The target is the small EDRK-rich factor-like N-terminal domain-containing protein from the bacterium Flavilitoribacter nigricans, and the sequence shown may be just one domain of it. It is short and strongly basic, full of lysine and arginine.

Target sequence: MAASAQTATPKVADRQVNQQKRIIKGAKDGEVSKKEAVRLERQQKRINRSKKRAKADGEVTKKERAKLHARQNKASRNIKRAKKNNN

The binder's site lies mostly on helical stretches of the target. Hydrophobic footholds are few there (V17, I24, A27 and A37), and they sit among long polar or charged side chains: Q16, Q20, K21, K28, K34, E41, Q44, K45 and N48.

The binder is a nanobody, a single antibody domain that grips with three loops, CDR1 to CDR3. Both chains are numbered sequentially as shown, not by an antibody scheme.

Starting binder sequence: QVQLAETGGGLVQPGGARTLSCAASESVSNFYLTGWYRQAPGKPRELVAEIYSVGVTNYGDSLKGRFTISRDNAANTVNLQMNNLAPEDTALYYCNADLFRDDRLREYWGQGTQVTVSS

In the starting model, binder residues Y32 and L33 (CDR1) rest on target I24. In CDR2, Y52 covers Q20, V54 meets E41, V56 meets Q16 and N58 meets V17. CDR3 does much of the work: F100 covers A27, S33, K34 and A37, L105 sits against I24, A27 and K28, and D98 and E107 both form salt bridges with K28. Every structure and every outcome here is a model's prediction; nothing has been measured in a lab.

Each round changes the reference, meaning the best design so far.

Round 1 is S53D/D98E. The affinity conferred by S53D/D98E is predicted to trail that of the reference by a wide margin. In the reference, S53 (CDR2) only grazes target E41, while D98 (CDR3) pairs with K28. The variant has no trustworthy predicted pose, so there are no new contacts to compare. One plausible problem is that D53 brings a negative charge close to E41, which is also negative. The two changes can't be separated.

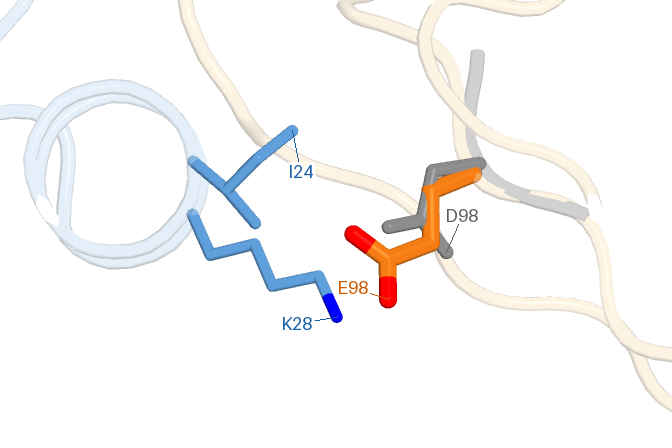
D98E in CDR3, laid onto the earlier design's pose, with the old side chain in gray, the new one in orange and target residues I24 and K28 in blue. Only one of the repeated predictions is pictured each time, with dashes for its possible hydrogen bonds; a bond that most other predictions lack is treated as absent in the text.

Round 2 is Y52D/S53P, both in CDR2. Entry note: the Y52D/S53P variant of this binder is predicted to bind the target far less tightly than the reference. Y52 lies against target Q20, and S53 touches E41 lightly. Again the model finds no reliable pose. Aspartate is small and charged, so it probably can't replace the broad surface of tyrosine, though S53P may share the blame.

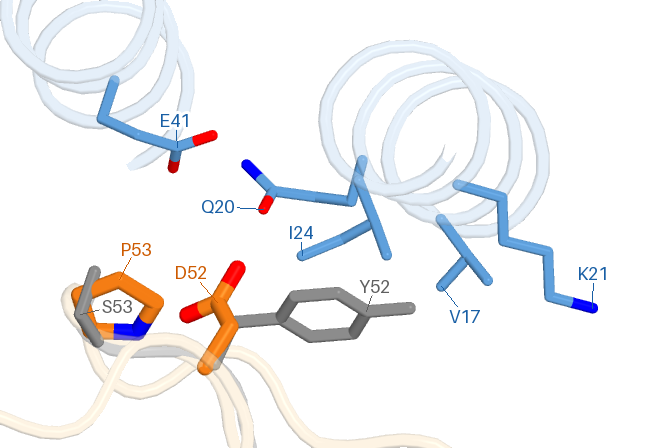
Y52D/S53P laid onto the earlier design's pose, near target residues V17, Q20, K21, I24 and E41.

Round 3 is F100G, in CDR3. When you put F100G into the binder, predicted affinity for the target falls sharply. F100 covers A27, S33, K34 and A37 on the target. Glycine has no side chain to cover anything, which probably explains why the predicted pose is no longer dependable.

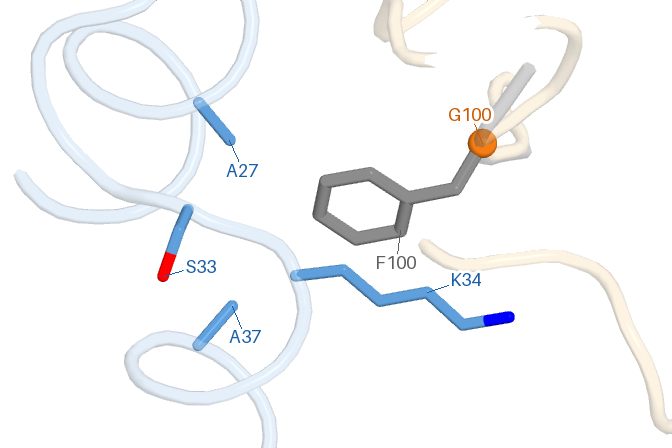
F100G laid onto the earlier design's pose, near target residues A27, S33, K34 and A37.

Round 4 is D98I, in CDR3. The D98I variant is likely to bind the target more avidly than the reference, according to the model, and it becomes the new reference. This is a surprise on paper: the salt bridge from D98 to target K28 goes, as do a hydrogen bond from D103 to the backbone of K34 and a backbone pairing between L105 and A27. I98 still leans on K28, perhaps using the greasy part of the lysine chain, but the contacts alone don't explain the gain.

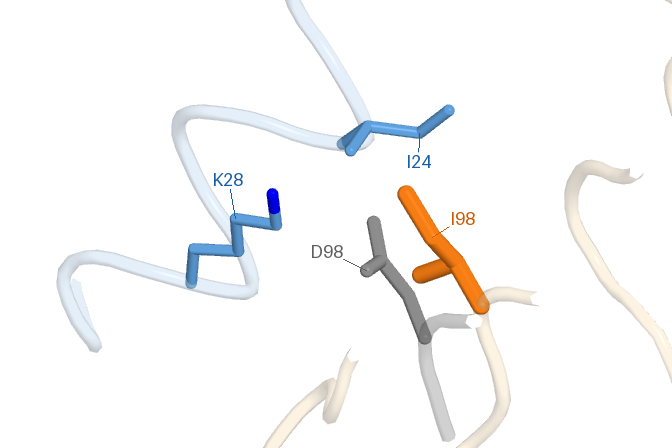
D98I in CDR3, near target residues I24 and K28.

Round 5 is L33W, in CDR1. Where L33W is made, this binder's predicted affinity slips, and by a lot. W33 still rests on target I24, just as L33 did, but I98 loses its contact with K28. Tryptophan is much bulkier than leucine, so crowding is a reasonable guess.

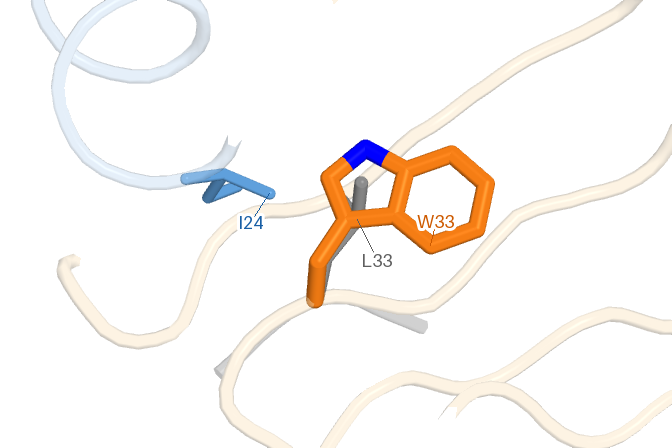
L33W in CDR1, near target residue I24.

Round 6 is Y52L/L105G, spanning CDR2 and CDR3. The affinity conferred by Y52L/L105G is predicted to trail that of the reference. The binder shifts on the target. Y52 touched Q20 and I24; L52 touches Q20 and E41. L105 covered I24, A27 and K28; G105 keeps only a backbone hydrogen bond with A27. New contacts appear elsewhere, including Y32 on A37, but V56 leaves Q16. The missing leucine side chain probably hurts, though the pair can't be untangled.

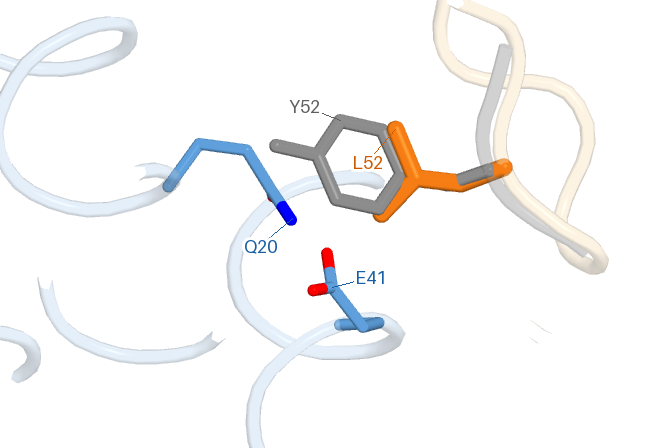
Y52L in CDR2, with the old binder laid onto the new pose, near target residues Q20 and E41.

Round 7 is Y52F/S53T, both in CDR2. Entry note: the Y52F/S53T variant of this binder is predicted to bind the target more tightly than the reference, and both changes are carried forward. F52 now reaches V17, Q20, K21 and I24, where Y52 met only Q20 and I24. T53 settles against E41, which S53 merely brushed, and the binder's E50 gains a salt bridge with K21. The less polar phenylalanine may suit this patch better, but neither change was tested alone.

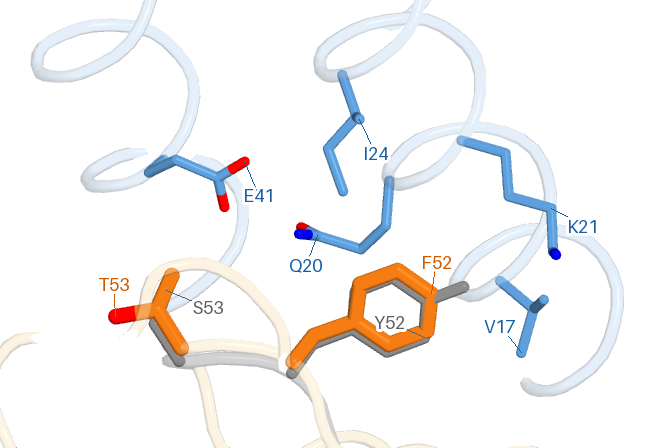
Y52F/S53T in CDR2, near target residues V17, Q20, K21, I24 and E41.

Round 8 is Y32N/V54D/I98A, one change in each loop. When you put Y32N/V54D/I98A into the binder, predicted affinity for the target falls steeply. Y32 sits on E41, and V54 covers Q20, E41, Q44 and K45 while its backbone hydrogen-bonds to N48. I98 now has only a light touch on K28. The variant has no credible pose. All three changes shrink a side chain or make it more polar, which likely weakens the packing, but no single one can be blamed.

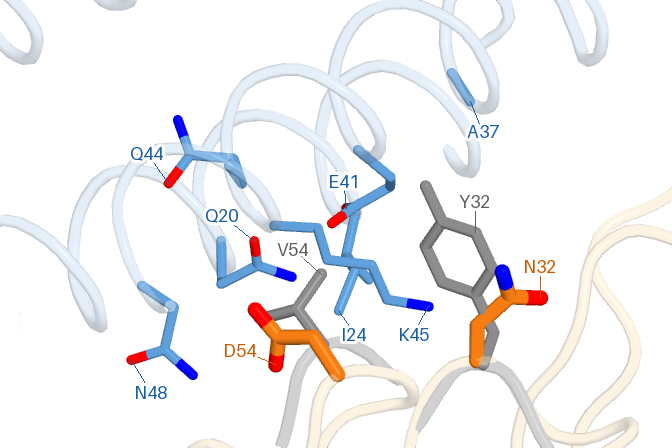
Y32N/V54D laid onto the earlier design's pose, near target residues Q20, I24, A37, E41, Q44, K45 and N48.

Round 9 is I98K/F100T, both in CDR3. The I98K/F100T variant is likely to bind the target far less avidly than the reference, by the model's estimate. F100 covers A27, K34 and A37, and I98 lies near K28. No convincing pose emerges. Threonine is much smaller than phenylalanine, and K98 would put a positive charge near a lysine; either could contribute.

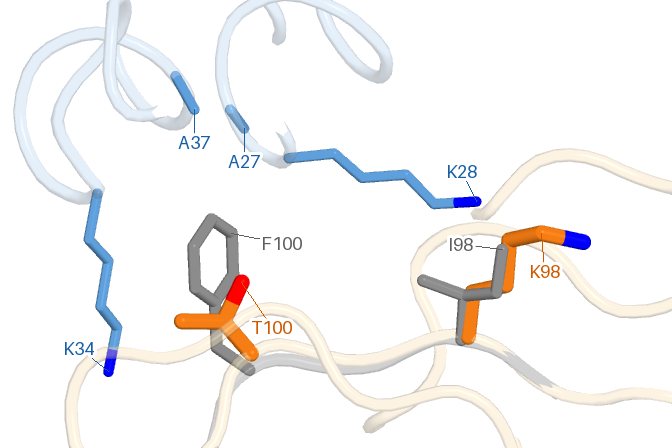
I98K/F100T laid onto the earlier design's pose, near target residues A27, K28, K34 and A37.

Round 10 is V54I, in CDR2. Where V54I is made, this binder's predicted affinity climbs, and I54 joins the reference. I54 touches the same four target residues as V54 did: Q20, E41, Q44 and K45. The backbone hydrogen bond to N48 drops out. Isoleucine's slightly larger greasy surface may help, but the contact list doesn't show why.

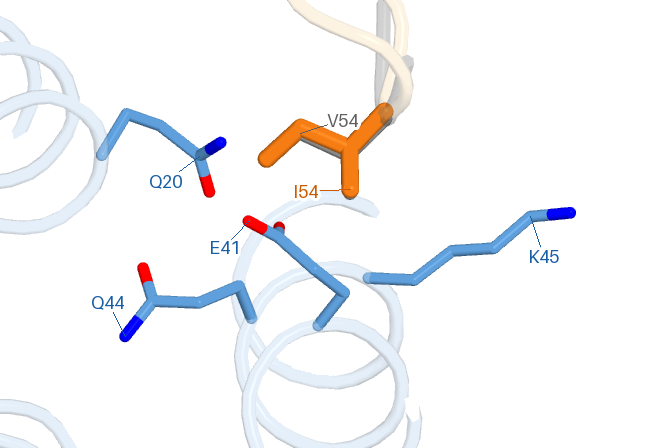
V54I in CDR2, near target residues Q20, E41, Q44 and K45.

Round 11 is L105V, in CDR3. The affinity conferred by L105V is predicted to trail that of the reference. V105 stays against A27 and K28 but no longer touches I24, and I54 loses E41. Valine is shorter than leucine, which probably accounts for the lost reach.

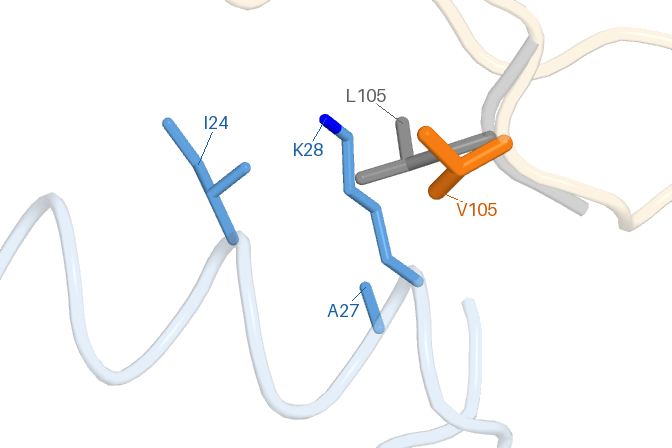
L105V in CDR3, near target residues I24, A27 and K28.

Round 12 is Y32N/F52H, in CDR1 and CDR2. Entry note: the Y32N/F52H variant of this binder is predicted to bind the target far less tightly than the reference. Y32 rests on I24 and E41 and hydrogen-bonds to E41; F52 covers V17, Q20, K21 and I24. The model offers no firm pose for the variant. Both replacements are more polar, a likely poor match for I24 and V17, but their effects can't be divided.

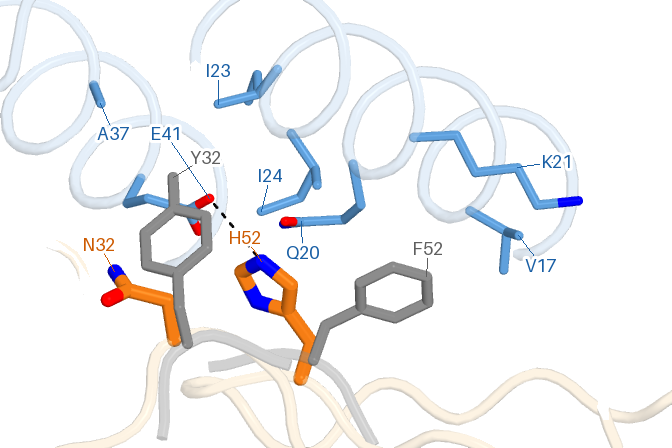
Y32N/F52H near target residues V17, Q20, K21, I23, I24, A37 and E41.

Round 13 is L105F, in CDR3. When you put L105F into the binder, predicted affinity for the target falls heavily. F105 keeps A27 and K28 but loses I24. Nearby, T53 and I54 both lose E41, and F100 loses A27. The larger ring may be too big for this spot.

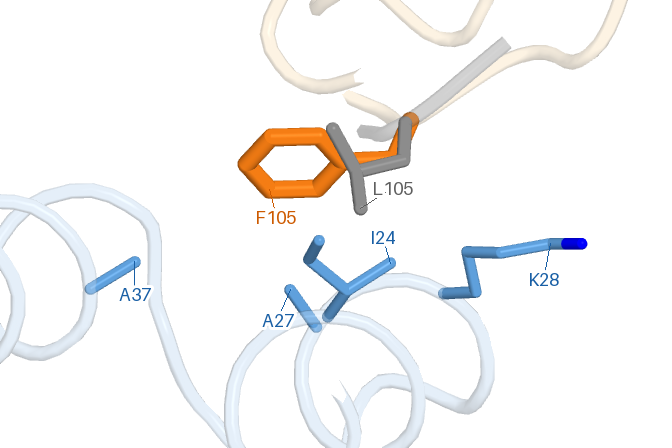
L105F in CDR3, near target residues I24, A27, K28 and A37.

Round 14 is T53G/L105V, in CDR2 and CDR3. The T53G/L105V variant is likely to bind the target less avidly than the reference, the model suggests. G53 has no steady contact where T53 met E41, V105 again misses I24, and Y32 loses its hydrogen bond to E41. L105V was also predicted to be worse alone, so what T53G adds is unclear.

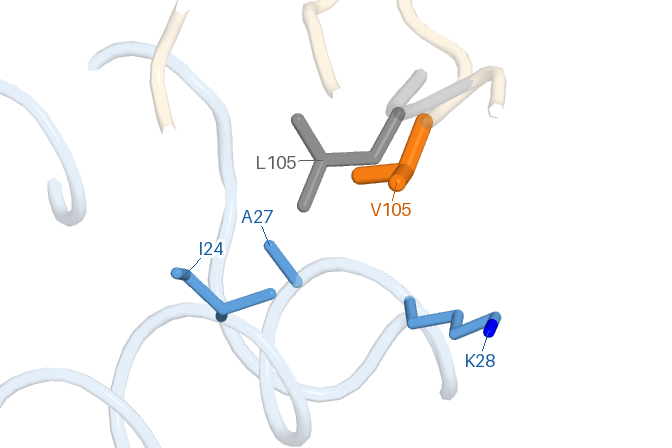
L105V in CDR3, from the T53G/L105V variant, near target residues I24, A27 and K28.

Round 15 is L105N, in CDR3. Where L105N is made, this binder's predicted affinity slips a long way. N105 gains a side-chain hydrogen bond to the backbone of I24 and still touches A27 and K28, but the packing on I24 is gone, and I54 loses E41. The polar side chain probably can't repay the lost hydrophobic contact.

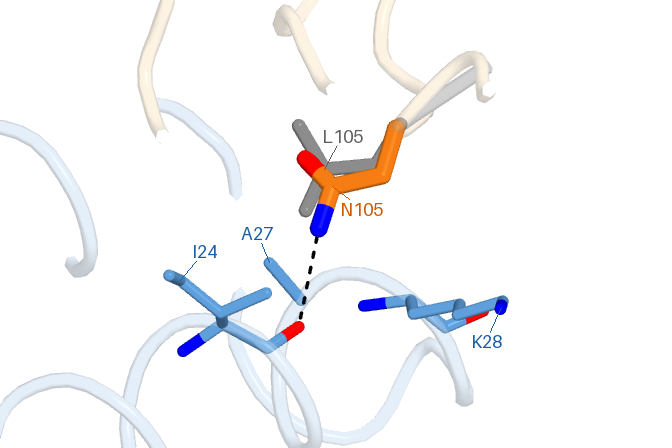
L105N in CDR3, near target residues I24, A27 and K28.

Round 16 is Y32L/T34S/D102G, two changes in CDR1 and one in CDR3. The affinity conferred by Y32L/T34S/D102G is predicted to exceed that of the reference, and all three are carried forward. L32 keeps I24 but gives up both contacts with E41. Position 34 has no steady target contact before or after. G102, where D102 had none, makes a backbone hydrogen bond to K34, and I54 regains its own to N48 while losing its packing on E41. These new bonds may help, but the three changes remain unseparated.

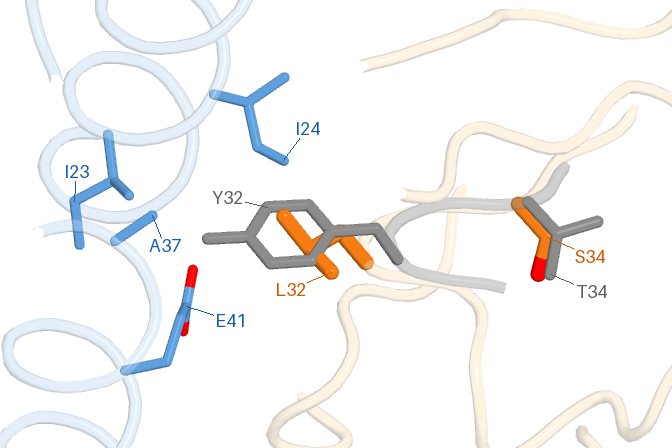
Y32L/T34S in CDR1, near target residues I23, I24, A37 and E41.

Round 17 is F100M, in CDR3. Entry note: the F100M variant of this binder is predicted to bind the target less tightly than the reference. M100 keeps K34 but loses A27 and A37. Methionine is greasy but lacks the aromatic ring, and that may be why it covers less.

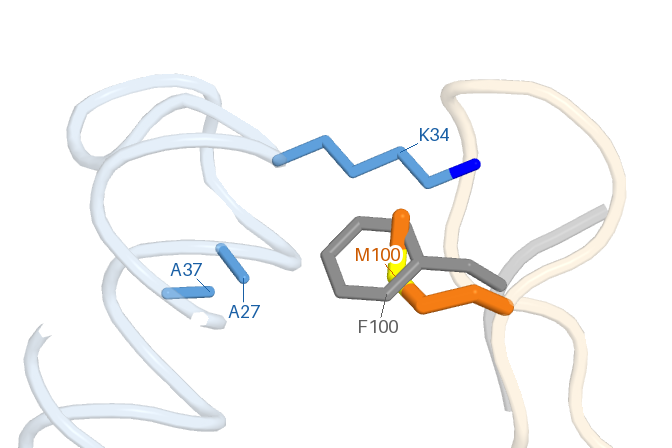
F100M in CDR3, near target residues A27, K34 and A37.

Round 18 is F100D, at the same position. When you put F100D into the binder, predicted affinity for the target drops severely. D100 forms a salt bridge with R42, in a different pose, and contact with A27, K34 and A37 disappears. One new charge pair probably doesn't make up for that hydrophobic cover.

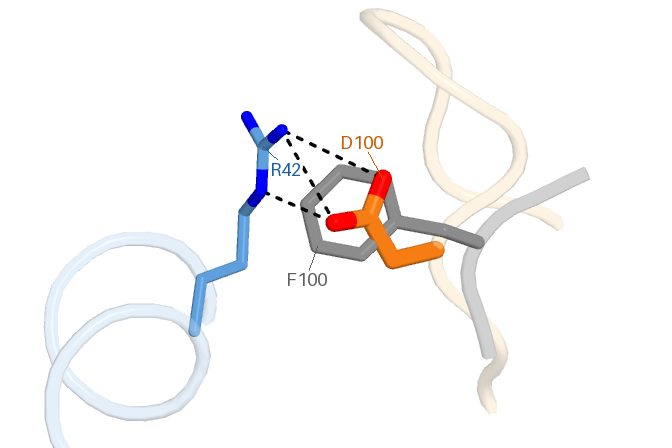
F100D in CDR3, with the old binder laid onto the new pose, near target residue R42.

Round 19 is L33Y/F52L/G102D, one change in each loop. The L33Y/F52L/G102D variant is likely to bind the target far less avidly than the reference, again by prediction. Y33 still rests on I24, but L52 keeps only Q20 of F52's four contacts, and D102 lacks G102's backbone hydrogen bond to K34. I54 picks up Q16 and V56 picks up V17, while T53 loses E41. The smaller, non-aromatic L52 is a likely weakness, though the blame can't be assigned.

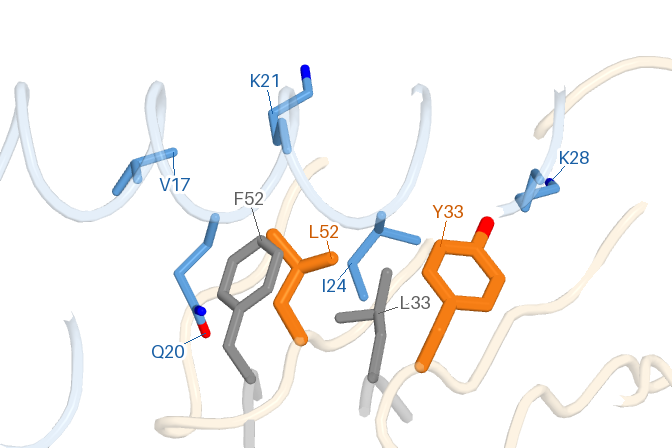
L33Y/F52L near target residues V17, Q20, K21, I24 and K28.

The best design is therefore the one from round 16, which carries Y32L, T34S, Y52F, S53T, V54I, D98I and D102G. It is predicted to bind far better than the starting binder, with a confidently modelled interface.

Final binder sequence: QVQLAETGGGLVQPGGARTLSCAASESVSNFLLSGWYRQAPGKPRELVAEIFTIGVTNYGDSLKGRFTISRDNAANTVNLQMNNLAPEDTALYYCNAILFRGDRLREYWGQGTQVTVSS

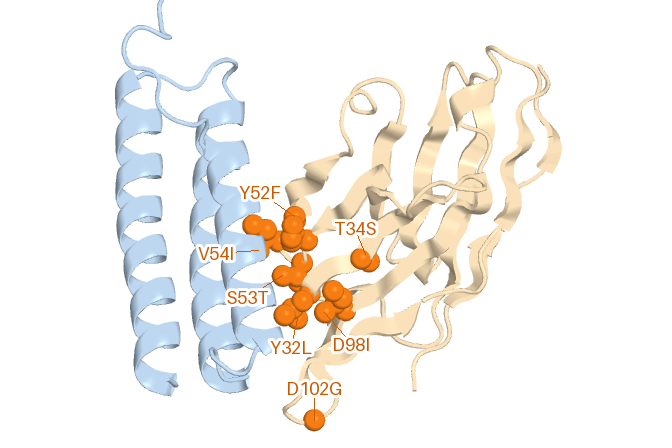
The whole final complex, with the target in pale blue, the binder in pale orange and the side chains that differ from the start as orange spheres.

What does this target want from a binder? The predictions favor greasy side chains of the right size, set on its few hydrophobic footholds. The clearest cases are in CDR3. F100 covers A27, K34 and A37, and glycine, methionine and aspartate each did worse there alone. L105 reaches I24, A27 and K28, and valine, phenylalanine and asparagine each did worse alone. In CDR1, L33 suits I24 better than tryptophan does.

CDR2 seems to want phenylalanine at 52, across V17, Q20, K21 and I24, and isoleucine at 54, near Q20, Q44 and K45. Threonine at 53, leucine at 32 and glycine at 102 belong to the best design, but they arrived in groups, so their separate value is uncertain. E50 and E107 pair with K21 and K28, a sensible use of acids on a basic target, though neither was varied.

What to avoid, on these predictions, is trading the central greasy contacts for small, polar or charged groups, or overfilling positions 33 and 105. Nor is a salt bridge always worth keeping: replacing D98 with isoleucine was predicted to help, even though it gave up a charge pair with K28.